# A nanobody against an archaeal tRNA-binding domain

The starting design is a nanobody modelled against the strands and neighbouring loops of a tRNA-binding domain-containing protein from Candidatus Micrarchaeota. All structures and outcomes here are computed predictions about the interface, not measurements.

Target sequence: MATLEDFQKLDLRVGKVIDVQDADTKKPMYVLKIDFGELGIKQAIAGIKPFYTEEEILNKKFIFVVNIEPKKIANVLSECMILAASFNDKEKVVILQPEKDIEIGSKVS

Starting nanobody: QVQLQESGGGLVQAGGSLRLSCAASGSIADFDLIGWYRQAPGKQREFVAISFGGRTRYAGSVKGRFTISRDNAKNTVYLQMNSLEPEDTAVYYCNVKRGVVNYWGQGTQVTVSA

This is the structural model for those sequences.
């Protein structure tokens, strides 16, 4: 059973995707640059390319965990993770957004 | 490890230009990202311009007016600001990133009078 203290260990933030590039990987992935306001720009590698075009994600706000352990994938450092809902073993993958507009870098709880 | 010092701020009339400089205490050649942010009174710090891997990105409010550049031999990052507006009034911060580590300067004040 997860406690409130367990949940509070995650740093979840609203970020705006400001750059999208194809990852040089066998799996179809993007390399994202994300603006988190005062936390600065962070980079993520995300396996959302089969479900989203660049146009659908560029300049839009999504929810990220920003304090996950950084990992190097295909010689690219991934520092944060975009949150998505998946259905039926990734038949659908849908990225989470704020329901209303809110400032970049806002904490999610 | 990296220390950054901004300069070139000041008072300028609307429509004018300024060039900000950011001197680094070490080599900037291998930074993953270099950038400029700004903070107006009562507002949060916001992204202005970044450069990484031969690409540049600008905040919508400054696109076409501001240009980020670097001189690796001088370990200096620049922000050329043209067609300045009163809304550009802020403290401007230099930022460089190596891996997951961000380095920030102390800021330089830019004030644009109507």
């Amino acid at each position: 059973m997860a406690t409130l203290e367990d949940f509070q260990k995650l740093d979840l933030r609203v970020g705006k995707v400001i750059d999208v590039q194809d990852a040089d990987t066998k799996k179809p992935m993007y390399v994202l640059k994300i603006d988190f306001g005062e936390l600065g720009i962070k980079q993520a590698i995300a396996g959302i390319k089969p479900f989203y075009t660049e146009e659908e994600i560029l300049n839009k706000k999504f929810i990220f965990v920003v304090n996950i352990e950084p990992k190097k994938i295909a010689n690219v450092l991934s520092e944060c993770m975009i949150l998505a809902a998946s259905f039926n073993d990734k038949e659908k993958v849908v990225i989470l957004q704020p329901e209303k507009d809110i400032e970049i870098g806002s904490k999610v709880s | 490890q990296v220390q950054l010092q901004e300069s070139g701020g000041g008072l300028v009339q609307a429509g004018g230009s300024l060039r900000l400089s950011c001197a680094a205490s070490g080599s900037i050649a291998d930074f993953d990202l270099i950038g400029w942010y700004r903070q107006a009174p009562g507002k949060q710090r916001e992204f202005v311009a970044i450069s990484f891997g031969g690409r540049t990105r600008y905040a919508g409010s400054v696109k076409g007016r501001f240009t980020i550049s670097r001189d690796n031999a001088k370990n200096t990052v620049y922000l050329q600001m043209n067609s300045l507006e009163p809304e550009d009034t802020a403290v401007y911060y230099c930022n460089v990133k190596r891996g997951v580590v961000n380095y920030w300067g102390q800021g330089t004040q830019v004030t644009v009078s109507a």

Numbering runs sequentially along each chain, without an antibody scheme. The binder's Leu33 (CDR1), Tyr37 (framework) and Ile50 (CDR2) gather around target Ile41. In CDR2, Phe52 lies against target Asp19 and Lys33, while Arg55 and Arg57 form salt bridges with Asp19. In CDR3, Lys97 bonds to the target's Ile41 backbone and Glu79, and Val100 rests on target Pro70 and Glu79.

Each trial is compared with the parent sequence, the best design up to that point.

## Trial 1

True or false: Leu33→Tyr/Asn102→Val changes predicted binding very little?

Result: False; predicted binding improves, and both substitutions are kept. Tyr33 gives up leucine's contact with target Lys33, but stays against Ile41 and adds a hydrogen bond to its backbone. Binder Tyr37 moves its own hydrogen bond from that backbone to target Asp35. CDR3 position 102 only grazes target Leu39 either way, so the tyrosine is the likelier contributor.

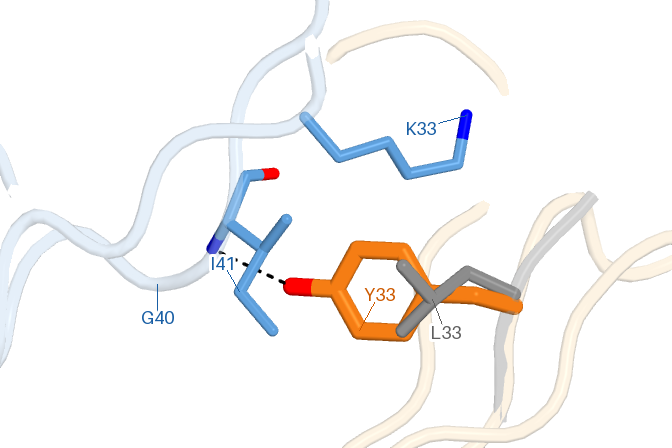
Leu33→Tyr beside target Lys33, Gly40 and Ile41, with the old side chain gray, the new one orange and target residues blue. These views use one predicted model apiece and draw its polar contacts as dashes; the discussion ignores those that don't recur across predictions.

## Trial 2

If Ala29→Ser/Ile50→Val/Arg57→Leu were adopted, would it be worth keeping?

Result: Yes, modelled binding improves, and all three join the parent sequence. Leu57 trades a salt bridge for packing against target Ile18, Asp19 and Lys33, suggesting that this patch suits a nonpolar side chain. Val50 still meets target Ile41, and Ser29 in CDR1 makes no lasting contact. Binder Phe52 also shifts from target Asp19 toward Ile41, Lys42 and Gln43.

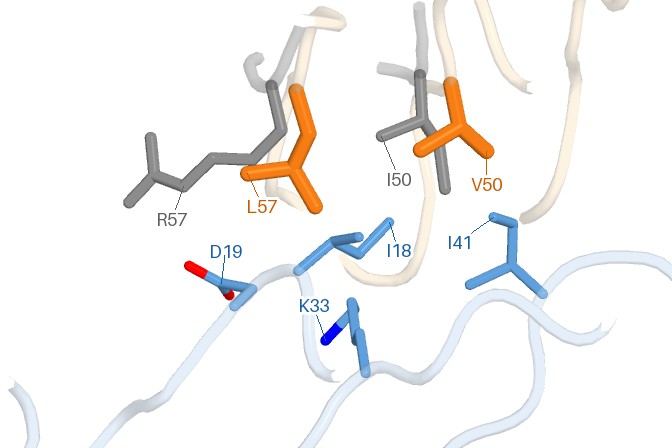
Arg57→Leu and Ile50→Val with target Ile18, Asp19, Lys33 and Ile41.

## Trial 3

Is Tyr33→Phe/Phe52→Leu an improvement or a regression in predicted binding?

Result: A large regression. Phe33 still touches target Ile41 but has no hydroxyl to bond with its backbone. Leu52 reaches target Lys33 and Gln43 but not Ile41 or Lys42. Either loss could matter.

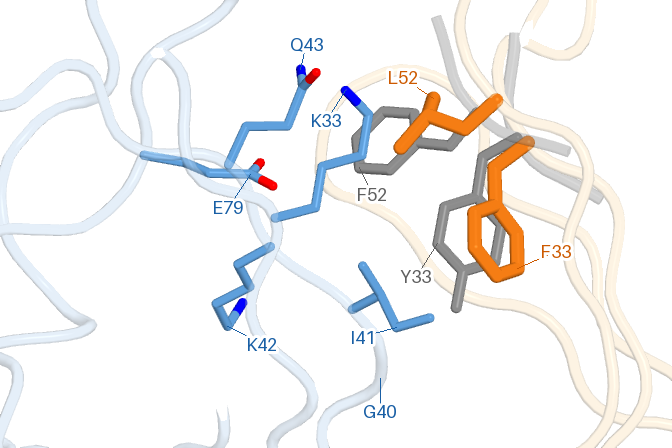
Phe52→Leu and Tyr33→Phe near target Lys33, Ile41, Lys42 and Gln43.

## Trial 4

Is Tyr33→Leu/Arg55→Lys/Val100→Lys expected to increase affinity?

Result: No; a steep decrease is expected. Leu33 cannot make the hydrogen bond to target Ile41. Lys55 preserves the salt bridge with target Asp19 but loses arginine's contact with Gln21 and Lys33. Lys100 touches target Pro70 and, despite its positive charge, does not pair with Glu79.

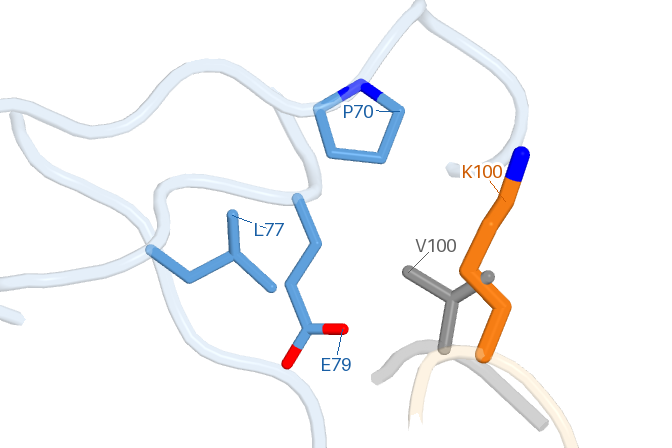
Val100→Lys beside target Pro70, Leu77 and Glu79.

## Trial 5

How does predicted affinity change with Phe52→Tyr/Gly99→Thr?

Result: It falls. Tyr52 hydrogen-bonds to target Asp19 but leaves Ile41, Lys42 and Gln43, and binder Tyr33 switches its bond from the target's Ile41 backbone to Gln43. The added hydroxyl may pull the ring away from a better position. In CDR3, Thr99 only skims target Leu77 and Glu79, as glycine does.

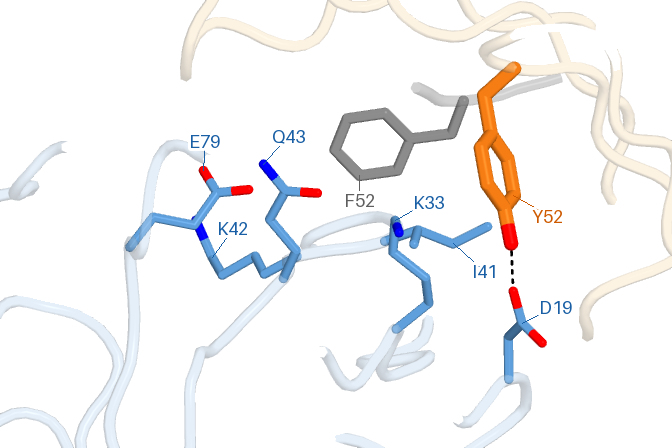
Phe52→Tyr among target Asp19, Lys33, Ile41, Lys42 and Gln43.

## Trial 6

Might Phe52→Gln/Arg55→Lys make this a weaker binder?

Result: Yes, it is predicted to be much weaker. Gln52 loses the ring's contact with target Ile41 and Lys42. Lys55 again pairs with target Asp19 without resting on Gln21 or Lys33. Both substitutions remove a broad, flat group, which suggests that keeping the charge cannot make up for lost packing.

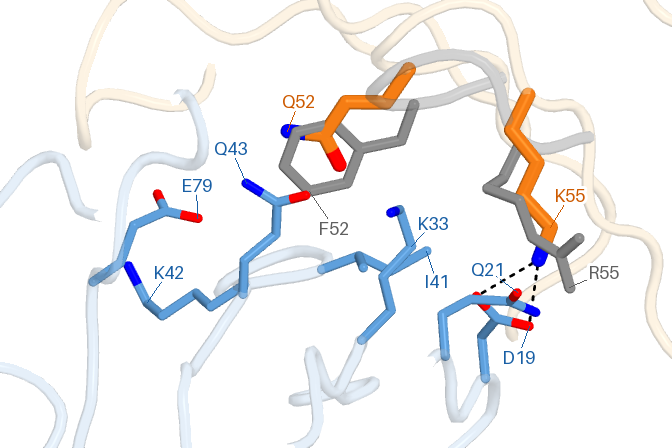
Phe52→Gln and Arg55→Lys with target Asp19, Gln21, Lys33, Ile41 and Lys42.

## Trial 7

True or false: Arg55→Thr/Val100→Tyr leaves modelled binding nearly unchanged?

Result: False; modelled binding deteriorates. Short, neutral Thr55 forfeits the salt bridge with target Asp19 and finds no stable partner. Tyr100 stays on target Pro70 and exchanges Glu79 for Leu77, which apparently does not compensate. Binder Phe52 also slips off target Lys42 and Gln43.

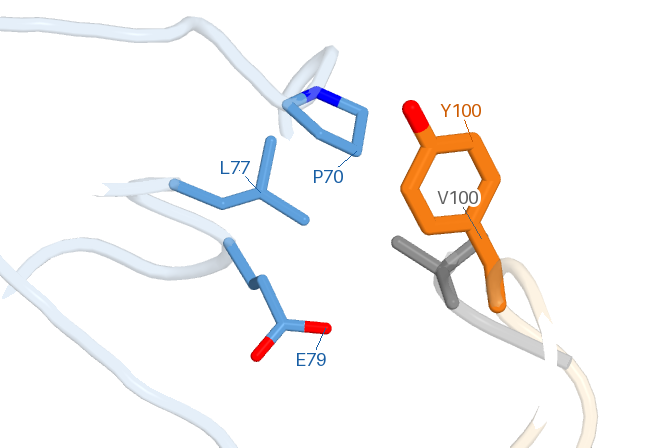
Val100→Tyr beside target Pro70, Leu77 and Glu79.

## Trial 8

Would Arg55→Gln/Lys97→Leu be worth adopting?

Result: No, predicted binding declines sharply, and the nanobody cannot be placed reliably on the target. The substitutions remove the positive charges that pair with target Asp19 and Glu79, and leucine's side chain cannot replace lysine's hydrogen bond to the Ile41 backbone. Losing these anchors together is a plausible cause.

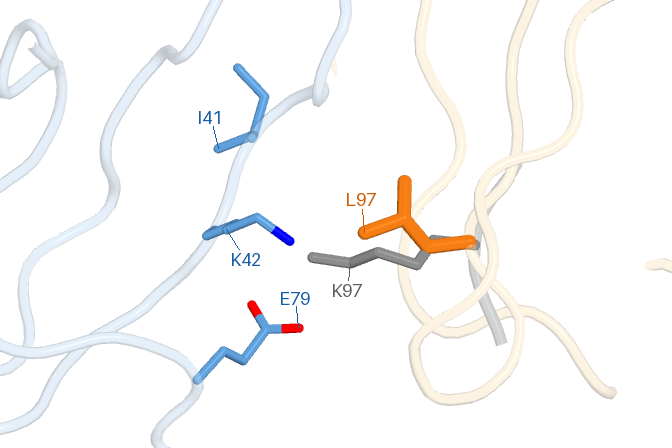
Lys97→Leu laid onto the parent's pose, near target Ile41, Lys42 and Glu79.

## Trial 9

For predicted binding, is Leu57→Asn/Lys97→Phe a step forward or back?

Result: A long step back, with no trustworthy bound arrangement. Asparagine puts a polar group where leucine covers target Ile18, and phenylalanine offers no charge to target Glu79. Arg55 remains, so its charge is evidently not enough to hold the modelled complex.

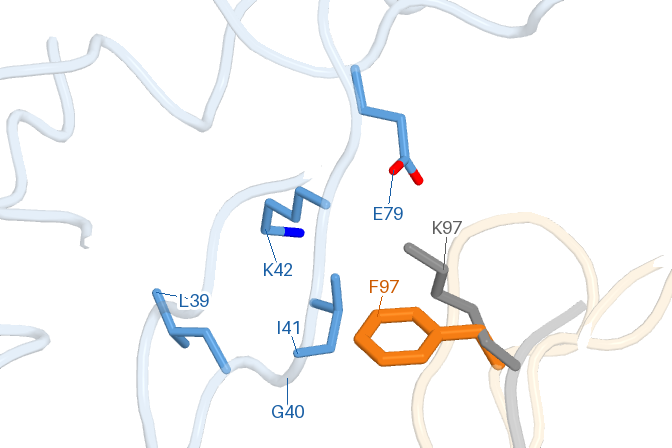
Lys97→Phe superimposed on the parent's pose, near target Gly40, Ile41, Lys42 and Glu79.

## Trial 10

Should Val50→Ile/Arg55→Ser/Leu57→Ala be expected to raise affinity?

Result: No; a large drop is expected. Ile50 touches target Ile41 just as valine does. Ser55 loses the salt bridge and merely brushes target Gln21, while Ala57 hardly reaches Ile18 and Asp19. Shortening both side chains probably leaves this patch uncovered.

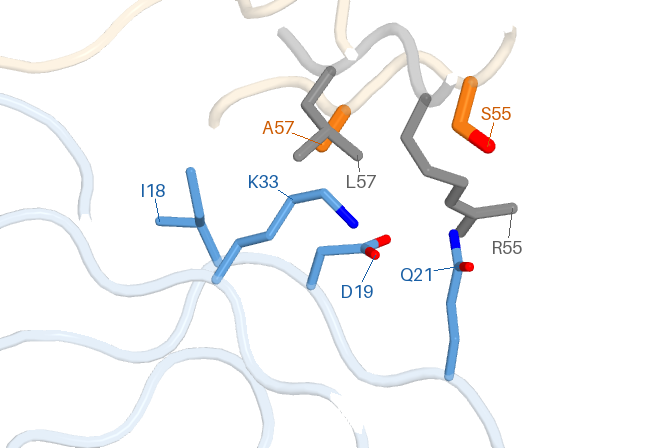
Leu57→Ala and Arg55→Ser facing target Ile18, Asp19, Gln21 and Lys33.

## Trial 11

What happens to predicted affinity with Tyr33→Met/Arg55→His/Val100→Arg?

Result: It falls steeply. Met33 lies against target Lys33 and Ile41 without the backbone hydrogen bond, and His55 has no consistent contact. Arg100, like lysine before it, keeps target Pro70 but forms no salt bridge with Glu79.

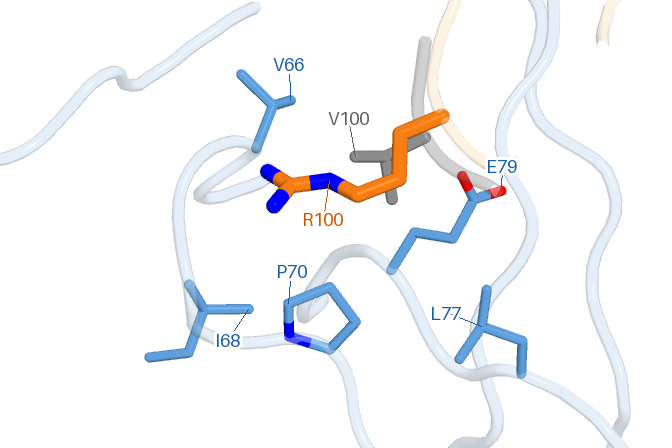
Val100→Arg near target Ile68, Pro70, Leu77 and Glu79.

## Trial 12

Could Leu57→Gly/Gly99→Ser/Val102→Ala weaken binding?

Result: Yes, predicted binding is far weaker, and the model settles on no dependable pose. Positions 99 and 102 have little target contact to lose. Gly57, however, removes the side chain covering target Ile18, Asp19 and Lys33, making it the main suspect, though CDR3 could also change shape.

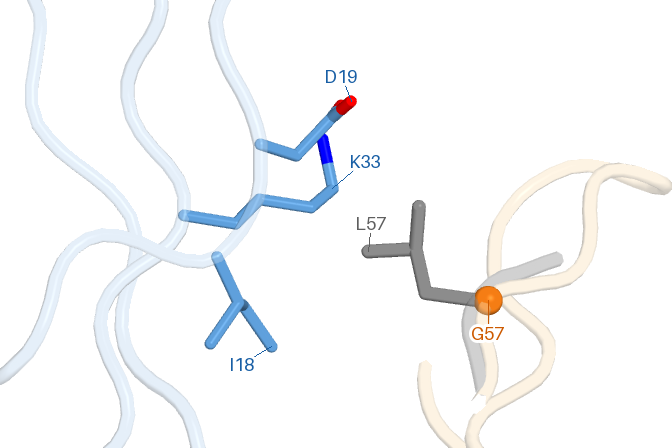
Leu57→Gly overlaid on the parent's pose, with target Ile18, Asp19 and Lys33.

## Trial 13

True or false: Tyr33→Val/Lys97→Thr/Gly99→Ala has little effect on computed binding?

Result: False; computed binding deteriorates greatly. None of the new residues keeps a lasting hold on the target. Val33 and Thr97 seem too short to reach across, and the hydrogen bonds to the target's Ile41 backbone disappear along with the Glu79 salt bridge.

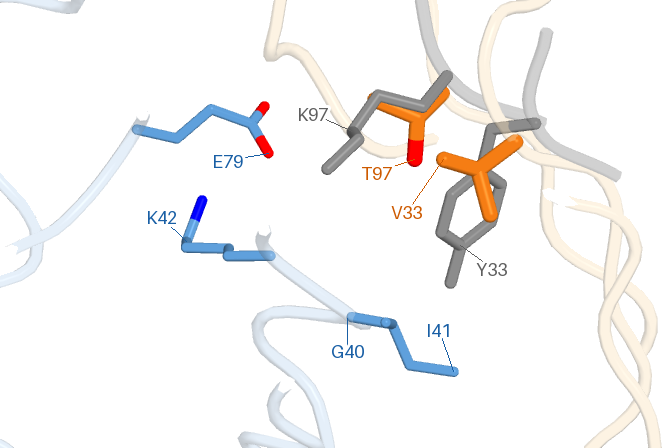
Lys97→Thr and Tyr33→Val near target Gly40, Ile41, Lys42 and Glu79.

## Trial 14

Would Leu57→Trp/Val102→Thr earn a place in the parent sequence?

Result: No, modelled binding declines sharply. Trp57 touches the same target residues as leucine, and Thr102 loses only a glancing contact with target Leu39, so these contacts explain little. Binder Tyr37 leaves target Asp35 and Gly37 and bonds to the Ile41 backbone again, hinting that the bulky ring may shift the interface.

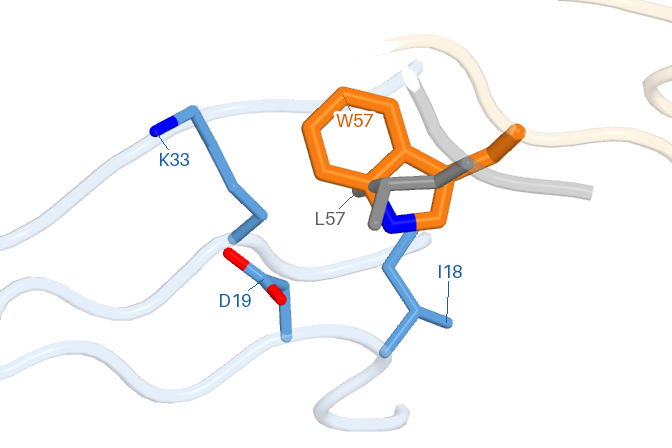
Leu57→Trp against target Ile18, Asp19 and Lys33.

## Trial 15

Does Tyr33→Gln/Phe52→Leu/Arg55→Leu bring a predicted improvement or a regression?

Result: A regression. Leu52 again misses target Ile41 and Lys42, and Leu55 touches Lys33 but cannot pair with Asp19. Gln33 does preserve the hydrogen bond to the target's Ile41 backbone. That may be why the decline is milder than in trial 3, though position 55 differs too.

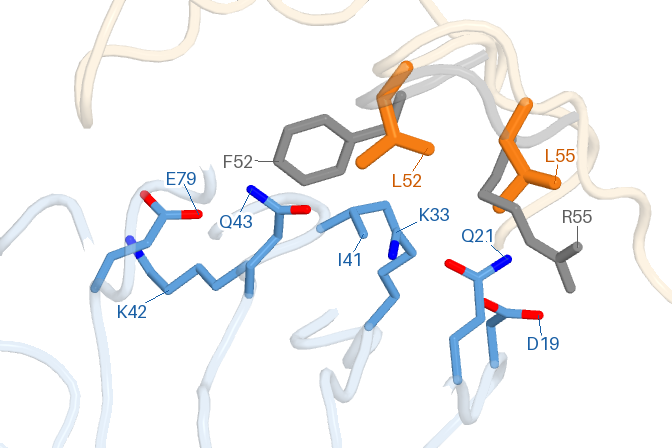
Phe52→Leu and Arg55→Leu with target Asp19, Gln21, Lys33, Ile41 and Gln43.

## Trial 16

Is higher affinity expected from Tyr33→Thr/Phe52→Ala/Val102→Ile?

Result: No; much lower affinity is expected. Thr33 no longer holds the target, and Ala52 scarcely reaches target Lys33, so both rings are lost from around Ile41. Ile102 only skims target Leu39 and Gly40, apparently too little to compensate.

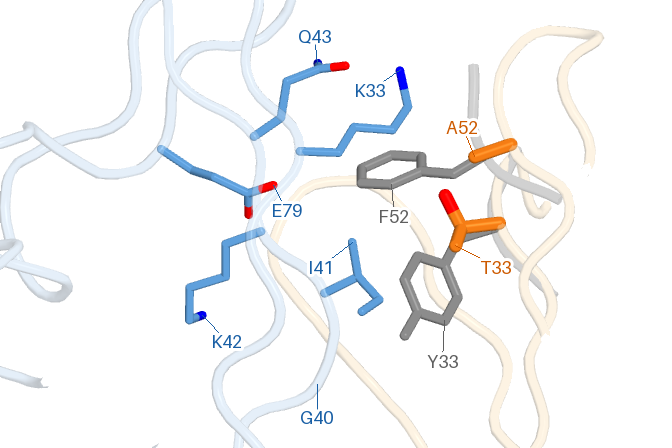
Phe52→Ala and Tyr33→Thr near target Lys33, Ile41, Lys42 and Gln43.

## Trial 17

How does predicted affinity respond to Ile28→Lys/Ile34→Met?

Result: It rises, and both substitutions are kept. Neither CDR1 position makes a lasting target contact before or after. Elsewhere some packing is lost, including binder Phe52 on target Lys42, and binder Arg55 and Lys97 sit near the like charges of target Lys33 and Lys42. The contacts do not explain the gain; an indirect effect on CDR1 shape is one possibility.

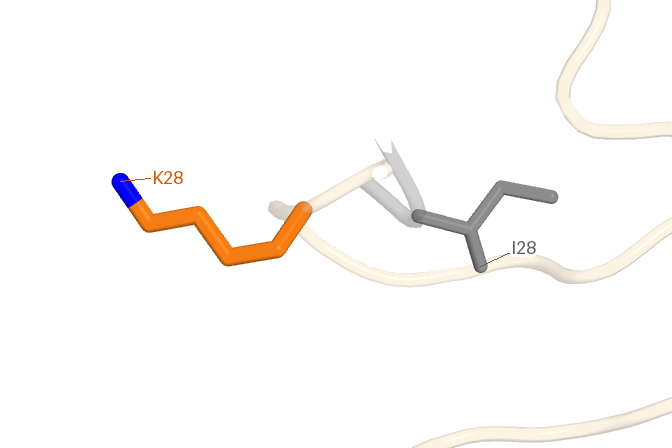
Ile28→Lys, with no target residue close enough to be drawn.

## The resulting design

The best design carries the substitutions of trials 1, 2 and 17. It is predicted to bind far better than the start, with a confidently modelled interface.

Final nanobody: QVQLQESGGGLVQAGGSLRLSCAASGSKSDFDYMGWYRQAPGKQREFVAVSFGGRTLYAGSVKGRFTISRDNAKNTVYLQMNSLEPEDTAVYYCNVKRGVVVYWGQGTQVTVSA

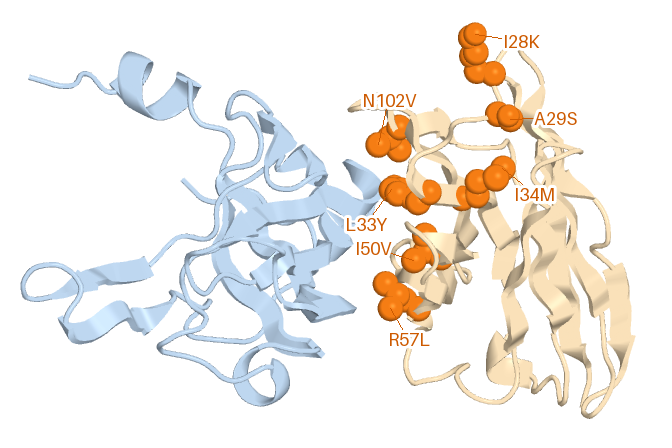
The whole final complex, with the target pale blue, the binder pale orange and side chains that differ from the start as orange spheres.

## What this target wants

Because the substitutions come in groups, the preferences at single positions are inferences. The predictions favor surrounding target Ile41 with nonpolar surface while bonding to its backbone. Binder Tyr33 does both, Val50 and Phe52 add packing, and Lys97 links that backbone to target Glu79. In the framework, Tyr37 bonds to target Asp35, Phe47 covers Ile18, Asp35 and Ile41, and Trp104 holds Glu38.

Around target Ile18 and Asp19, the predictions favor a medium-sized nonpolar residue at binder position 57, beside an arginine at 55 that combines a salt bridge with packing on target Gln21. Valine at binder position 100 suffices against target Pro70.

The models argue against losing the hydrogen bond at binder position 33, replacing Phe52 or Arg55 even with close relatives, and removing the charge at 97. Tiny, polar or very bulky residues at 57 appear only in poorer designs, as do positive charges at 100.